Researcher: The surface in question is a stretch of strands and neighbouring loops on a bacterial glycine cleavage system H protein, where charged side chains surround small hydrophobic patches. An antibody Fv covers it.

Target sequence: MRYGNADIPEDLSYTKNHLWVAIRDGVCTLGWTDYIQSNAGDVNYVELPEKGTMVDLDEDFGSIETSKWVDRLYSPVKGEVIGVNGKVISQPDLINKAPFDEGWFVRIKPNSETDSQNLMSATEYLEYLKACEEGN

Starting Fv: VH: EVQLVESGGGLVQPGGSLRLSCATSGYTSDDYYIHWMRQAPGKGLEWVAGIDFKKETTSHNQRFMDRFTISVDKSTSTAYMQMNSLRAEDTAVYYCARTYDYGGGDDLSYFQVWGQGTLVTVSS VL: DIQMTQSPSSLSASVGDRVTITCRASQDIDGDLNWYQQKPGKAPKLLIYYAKFLQSGVPSRFSGSGSGTDYTLTISSLQPEDFATYYCQQDEYLPLTFGQGTKVEIK

Folding the sequences together gives this model.
């Protein structure tokens, strides 16, 4: 589905901080949505944690700097970082070019299956975007 | 559910060729990787090659890359391995296996789904 | 290429025994180590991924540990169905490489 020109894949989950979340075999992959990367401008720098880092729910795990602003990245799950995308560290514009493909940030193994309670469906994220732009 | 079925094994003379097939089913997208492993009789496992099913980019164990090539046919959801200039040392069971697609490219290569294997025997 | 060395090459144990298998990588693989079980005439079956996480459907008597170059698979109480050959495999570097295997025989 789409919101304007922004793609919202239906097989992903989403956060209010504009992360997409792919959950496969108990592993969560996180990245920026097409909506946020298109509004943020060119990504110039990203800071990500190391493998083995433990994160809590809503804990800051990294940062992203664009031509327009600097933003923090917050974990939607409590768990351990088991993968870090070195490609976006060396080539940050992959986040703009392929937000759902090579533009991912980290993979987290959650401590429990209930850690995903704050996730939105694609439809819920679409309604969230509408509400944000209408009501401010 | 994801399933993998190898075929195309058999008896071939040294210097001959074979084409192995890995038919995939039960997967709703083409965002996955297929790898080939082999196991000589009574021996351990050896990685041969892998292919990104969607992008068709390949990775090869350099021991084989001049004789073995891999490809996919998206219309039939099938991966192939063309084996040329076969030698007696290539006698093995050949397995295909799938790496989970975690979205955004695969940096984790552990194999949850394997085929049952197809035997290749290279003998005069 | 990363060499994966398993120890021991084979062992015999009784039902109920604790079994420990080690895997050493020729360089640091940053936890990117997987364990497989293979029974005669069958394809390998994933047991443990990322050194320590149990694959879905695998009994809890299996566990993995380790970091850097040294990794361990433990079977806390050996069962008759655990007769098999066990392989470690690293996925930090290409080419992907497997250990030579450890054959576990039940007395």
């Amino acid at each position: 589905m789409r919101y304007g020109n922004a793609d919202i894949p239906e097989d992903l989950s989403y956060t209010k901080n504009h992360l997409w979340v792919a959950i496969r075999d108990g592993v969560c992959t996180l990245g920026w949505t097409d909506y946020i990367q298109s509004n943020a401008g060119d990504v110039n720098y990203v800071e990500l944690p190391e493998k083995g880092t433990m994160v809590d729910l809503d804990e800051d795990f990294g940062s992203i700097e664009t031509s327009k602003w600097v933003d923090r990245l917050y974990s939607p799950v409590k768990g351990e970082v088991i993968g870090v995308n070195g490609k976006v560290i060396s080539q940050p514009d992959l986040i703009n070019k392929a937000p759902f493909d090579e533009g991912w940030f980290v993979r987290i193994k959650p401590n429990s299956e209930t850690d995903s309670q704050n996730l939105m469906s694609a439809t819920e994220y679409l309604e969230y975007l509408k509400a944000c732009e209408e009501g401010n | 559910e994801v399933q993998l079925v190898e075929s195309g094994g058999g008896l071939v003379q040294p210097g001959g060729s074979l084409r192995l097939s890995c038919a995939t089913s039960g997967y709703t997208s083409d965002d996955y990787y297929i790898h080939w492993m082999r196991q000589a009789p009574g021996k351990g496992l050896e990685w041969v090659a892998g292919i990104d099913f969607k992008k068709e980019t390949t990775s090869h164990n350099q021991r084989f890359m001049d004789r073995f090539t891999i490809s996919v046919d998206k219309s039939t959801s099938t991966a192939y391995m063309q084996m040329n200039s076969l030698r007696a040392e290539d006698t093995a069971v050949y397995y295909c296996a799938r790496t989970y697609d975690y979205g955004g490219g695969d940096d984790l290569s552990y194999f949850q789904v394997w085929g049952q294997g197809t035997l290749v025997t290279v003998s005069s | 290429d990363i060499q994966m060395t398993q120890s021991p090459s084979s062992l015999s144990a009784s039902v109920g025994d604790r079994v420990t298998i080690t895997c050493r990588a020729s360089q640091d693989i940053d936890g990117d180590l997987n364990w497989y079980q293979q029974k005669p005439g069958k394809a390998p079956k994933l047991l443990i991924y990322y050194a320590k996480f149990l694959q879905s459907g695998v009994p809890s008597r299996f566990s993995g540990s380790g970091s850097g170059t040294d990794y361990t698979l433990t079977i806390s109480s050996l069962q008759p169905e655990d007769f098999a050959t066990y392989y470690c495999q690293q996925d930090e570097y290409l080419p992907l490489t497997f250990g030579q295997g450890t054959k576990v025989e039940i007395k």

How does it sit?

Modeller: All structures and outcomes here are a model's predictions, plausible but never measured. HC and LC mark the binder's heavy and light chains, each numbered sequentially. HC CDR-H3 lies along target R24, W104 and R107, while the LC meets target K51, E80, I82 and K109. Each round is compared with the template, the best design so far.

Researcher: Give me a call on LC F53Y: keep, cut, or indifferent?

Modeller: Keep; predicted binding improves. In CDR-L2, LC F53 rests against target I82 and K109. Tyrosine gives up I82, stays against K109 and hydrogen-bonds to target E80. An aromatic ring with a polar tip seems to suit this charged edge. The substitution enters the template.

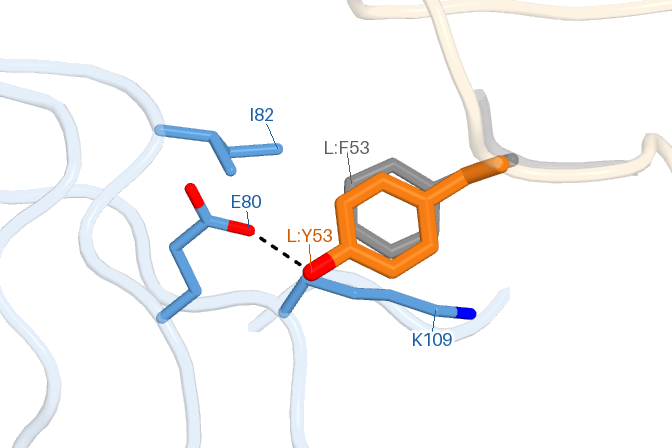
LC F53Y beside target E80, I82 and K109, with the old side chain gray, the new one orange and target residues blue. Each close-up shows one of several predicted models, with close polar atoms joined by dashes; the description keeps to bonds found in a majority of the models.

Researcher: Is binding preserved, improved, or reduced following LC Y50K?

Modeller: Sharply reduced, the model predicts. LC Y50, also in CDR-L2, covers target I82, and the lysine variant cannot be placed reliably. Presumably a flexible, charged chain is a poor replacement for a ring over a hydrophobic residue. The tyrosine stays.

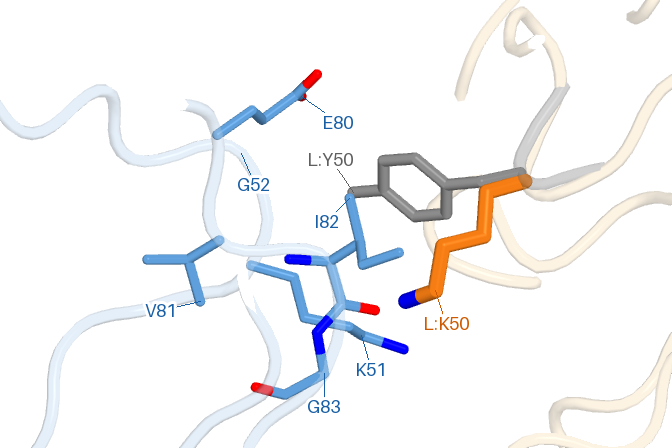
LC Y50K laid onto the earlier design's pose, near target K51, E80 and I82.

Researcher: Predict the consequence of HC G103R with HC S109F for target engagement.

Modeller: Probably stronger engagement. Both lie in CDR-H3. HC G103 offers only a backbone hydrogen bond to target R107. Arginine retains it, lies against target L12, W20, A22 and F100, hydrogen-bonds to the F100 backbone and forms a salt bridge with target D11, though it approaches the like charge of target R24. A long chain with a charged tip plausibly suits this hydrophobic patch bordered by an acid. HC 109 has no lasting target contact before or after, but the pair is not separated, so neither gets sole credit. Both join the template.

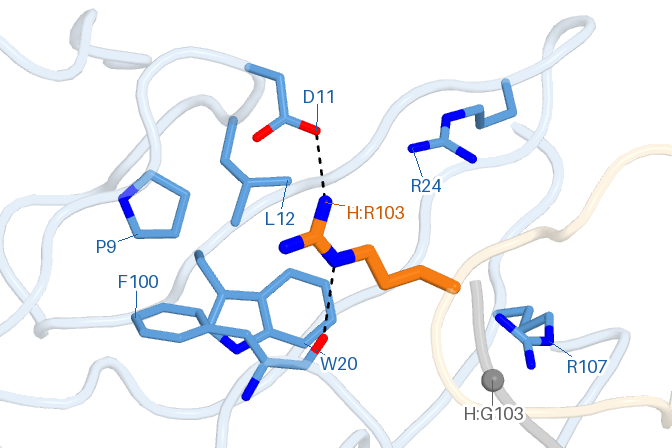
HC G103R with the old binder laid onto the new pose, among target D11, L12, W20, R24, F100 and R107.

Researcher: Would HC G104S tighten or loosen the grip on the target?

Modeller: Loosen it, by prediction. The glycine's backbone hydrogen-bonds to target W104. Serine trades that for contact and a hydrogen bond with target D101. HC D106 gains a salt bridge to target K87, while HC D31 comes unfavorably close to target D101. The loop may need a shape that glycine adopts most easily, and the template keeps it.

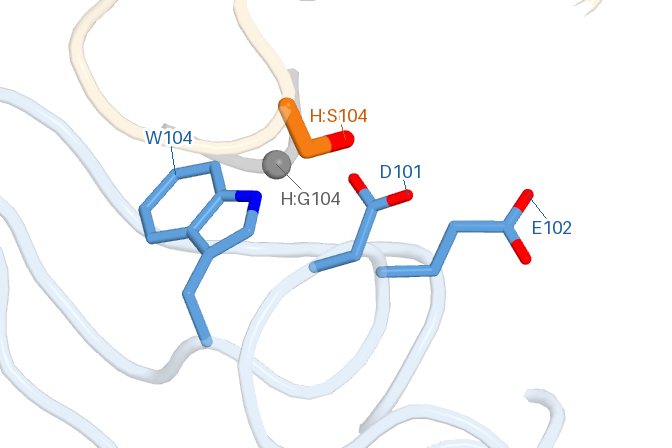
HC G104S beside target D101, E102 and W104.

Researcher: Keep, cut, or indifferent on HC R103N with HC D107M?

Modeller: Cut; predicted binding worsens greatly, and no dependable pose emerges. In the template, HC R103 spans the hydrophobic patch to target D11, while HC D107 lies against target W104 and R107 and pairs with the latter's charge. Asparagine is short and both replacements are neutral, so neither salt bridge can survive. How the blame divides is unknown.

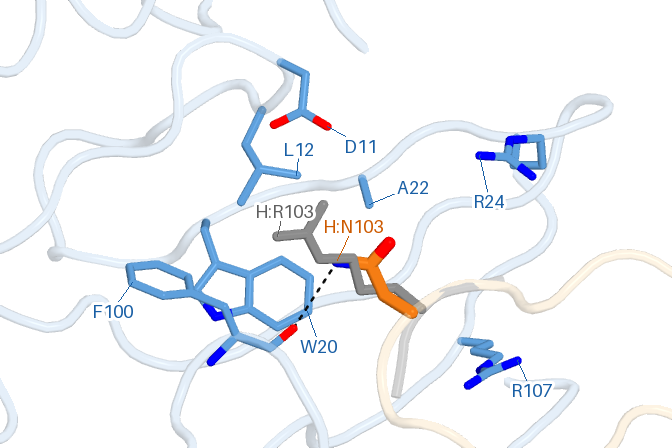
HC R103N among target D11, L12, W20, A22, F100 and R107.

Researcher: Does LC Y53D preserve, improve, or reduce binding?

Modeller: It is expected to reduce it severely. The tyrosine hydrogen-bonds to target E80 and leans on K109, and with aspartate the model settles on no convincing arrangement. Losing the ring and bringing an acid near E80 probably both hurt. LC Y53 remains.

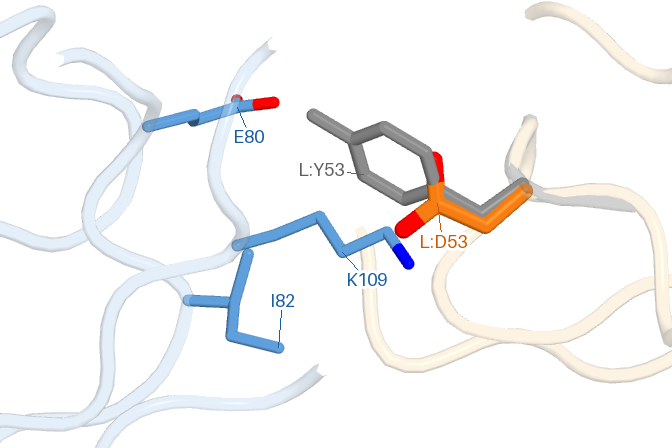
LC Y53D laid onto the earlier design's pose, near target E80, I82 and K109.

Researcher: What do you predict for engagement after HC Y100K with HC Y102K?

Modeller: Probably much weaker engagement. In CDR-H3, HC Y100 lies against target D25. HC Y102 rests on target R24, V27 and R107, with backbone hydrogen bonds to T29 and R107. The double variant has no trustworthy pose. Replacing rings with positive charges near target arginines is a likely problem, though neither substitution is tested alone. Both are dropped.

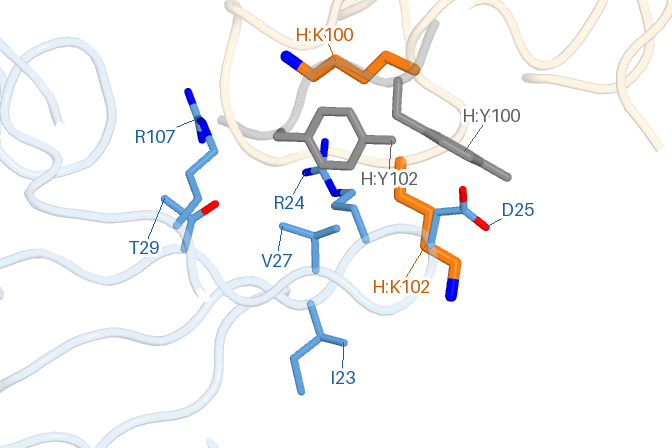
HC Y100K and HC Y102K laid onto the earlier design's pose, near target R24, D25, V27, T29 and R107.

Researcher: Would HC G104N tighten or loosen the grip?

Modeller: Likely loosen it. In place of glycine's backbone bond to target W104, asparagine touches target D101, E102 and W104, hydrogen-bonds to D101 and W104, and makes a backbone bond to target R107. Salt bridges also appear from HC K55 to target E102 and from HC D106 to target K87. These gains don't explain the decline, which may again reflect loop shape. Glycine stays.

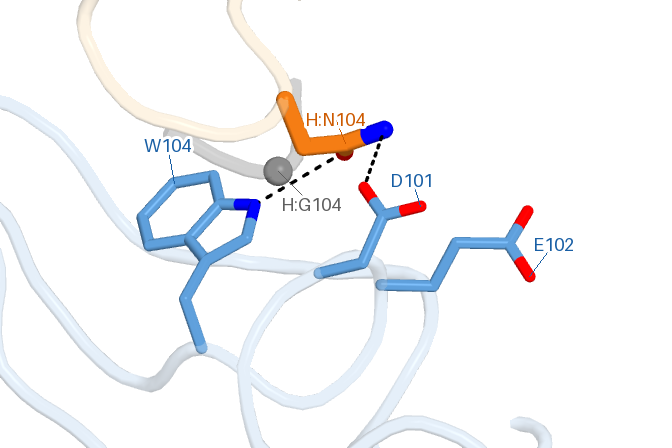
HC G104N beside target D101, E102 and W104.

Researcher: Your call on LC Y49A: keep, cut, or indifferent?

Modeller: Cut; modelled binding worsens. This framework tyrosine just before CDR-L2 hydrogen-bonds to target K109, whereas alanine makes no sustained contact. The tyrosine's reach and hydroxyl appear to matter.

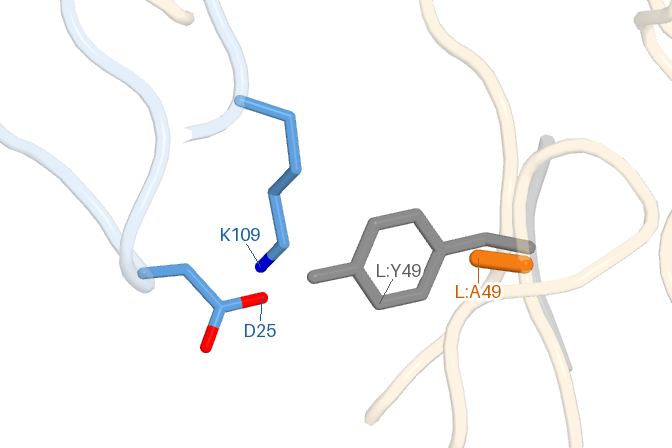
LC Y49A near target D25 and K109.

Researcher: Is binding preserved, improved, or reduced following HC Y110G?

Modeller: Preserved, as predicted by the model. This CDR-H3 tyrosine only grazes target V27, and glycine has no stable contact. HC Y102 loses its backbone bonds to target T29 and R107, while HC Y100 gains contact with target R24, HC F109 with target I82, and LC Y50 with target K51. The shifts may offset each other. The template is unchanged.

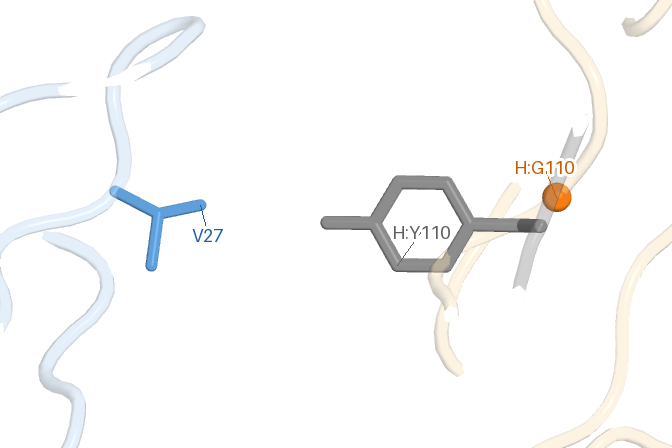
HC Y110G near target V27.

Researcher: Predict the consequence of HC D107R for engagement.

Modeller: Probably far weaker engagement. The aspartate's salt bridge to target R107 and its packing against target W104 and R107 vanish, and the new arginine holds on to nothing. HC Y102 loses its backbone bonds too. Charge reversal opposite an arginine is the likely cause, and a need for an acid here would also fit the earlier pair containing HC D107M. Aspartate stays.

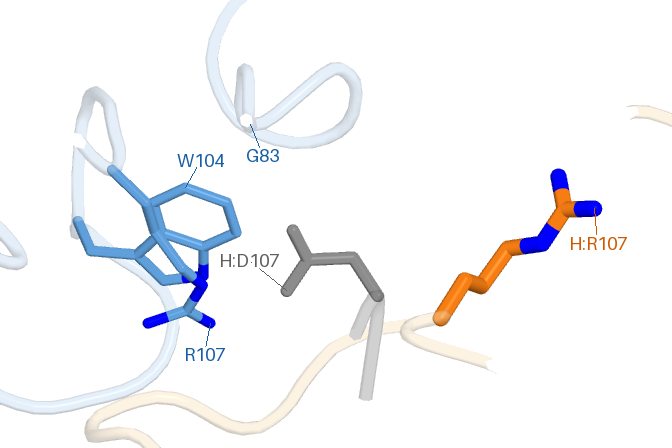
HC D107R near target G83, W104 and R107.

Researcher: Would HC G104Y tighten or loosen the grip?

Modeller: Loosen it, the model suggests. Tyrosine loses glycine's backbone bond to target W104, but lies against target D101, E102 and W104, hydrogen-bonds to K87 and E102, and makes a backbone bond to target R107. Despite some further gains nearby, HC Y102 slips off target R107 and HC R103 loses its bond to target F100. Small, medium and large replacements all fare worse, which points to glycine's backbone freedom. It is retained.

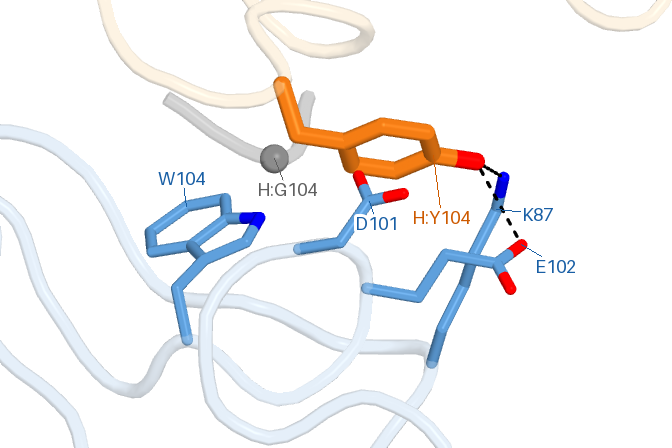
HC G104Y beside target K87, D101, E102 and W104.

Researcher: Keep, cut, or indifferent on HC D31S?

Modeller: Indifferent; predicted binding is flat. In the current template, this CDR-H1 aspartate touches target R24 and forms a salt bridge with it, while serine merely brushes it. Perhaps the charge pair gains little over contact with water. The template keeps HC D31.

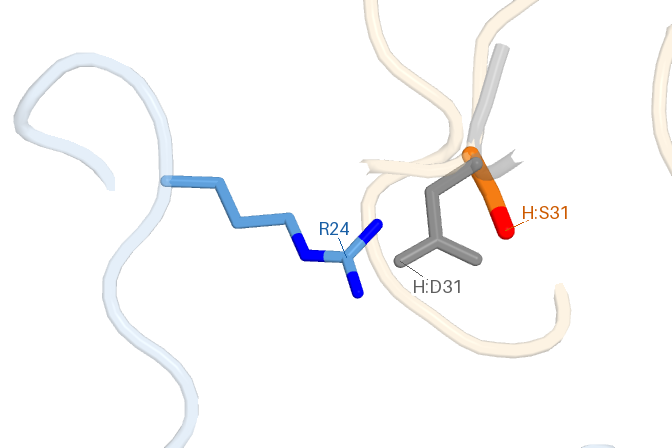
HC D31S beside target R24.

Researcher: Is binding preserved, improved, or reduced following LC K52H?

Modeller: Improved, according to the prediction. In CDR-L2, the lysine's salt bridge to target E80 becomes a hydrogen bond from histidine, and neighbouring LC Y53 now packs against E80 as well. A compact polar ring may allow a closer fit than a long, mobile chain. The substitution is carried forward.

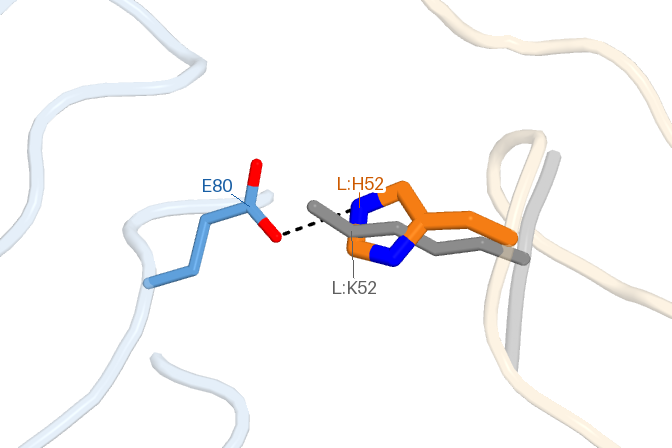
LC K52H beside target E80.

Researcher: What do you predict for engagement after HC Y110R?

Modeller: Probably weaker engagement. The light touch on target V27 goes, and arginine finds no steady partner. Backbone bonds are lost from HC Y102 to target T29 and R107, and from HC D101 to target R24. Glycine sheds the same HC Y102 bonds without penalty, so the extra loss at R24, or the added positive charge, seems the likelier cause. The tyrosine stays.

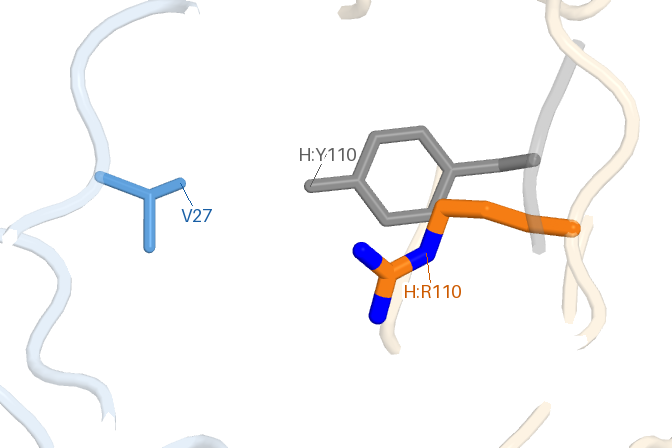
HC Y110R near target V27.

Researcher: Which design comes out best overall?

Modeller: The one carrying HC G103R, HC S109F, LC K52H and LC F53Y. It is predicted to bind far better than the start, with a confidently modelled interface.

Final Fv: VH: EVQLVESGGGLVQPGGSLRLSCATSGYTSDDYYIHWMRQAPGKGLEWVAGIDFKKETTSHNQRFMDRFTISVDKSTSTAYMQMNSLRAEDTAVYYCARTYDYRGGDDLFYFQVWGQGTLVTVSS VL: DIQMTQSPSSLSASVGDRVTITCRASQDIDGDLNWYQQKPGKAPKLLIYYAHYLQSGVPSRFSGSGSGTDYTLTISSLQPEDFATYYCQQDEYLPLTFGQGTKVEIK

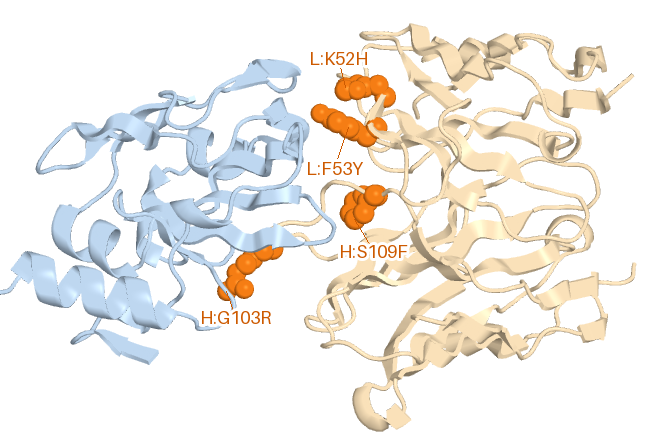
The whole final complex, with the target pale blue, the binder pale orange and side chains that differ from the start as orange spheres.

Researcher: What does this target want from a binder?

Modeller: In CDR-H3, the predictions favor an acid at HC 107 facing target R107 and glycine at HC 104. They also favor arginine at HC 103, crossing the hydrophobic patch to target D11, and tyrosines at HC 100 and 102, though that evidence comes from paired substitutions.

On the LC, they favor tyrosine at 49 for target K109, tyrosine at 50 over target I82, and histidine at 52 with tyrosine at 53 to hydrogen-bond to target E80. LC D30, D32 and E92 pair with target K51, and HC K55 with target D101, but their importance is untested. HC 31 tolerates serine and HC 110 tolerates glycine.

They disfavor positive charge at HC 107, HC 110 or LC 50, lysines at HC 100 and 102 together, an acid at LC 53, and side chains at HC 104, even those that add contacts.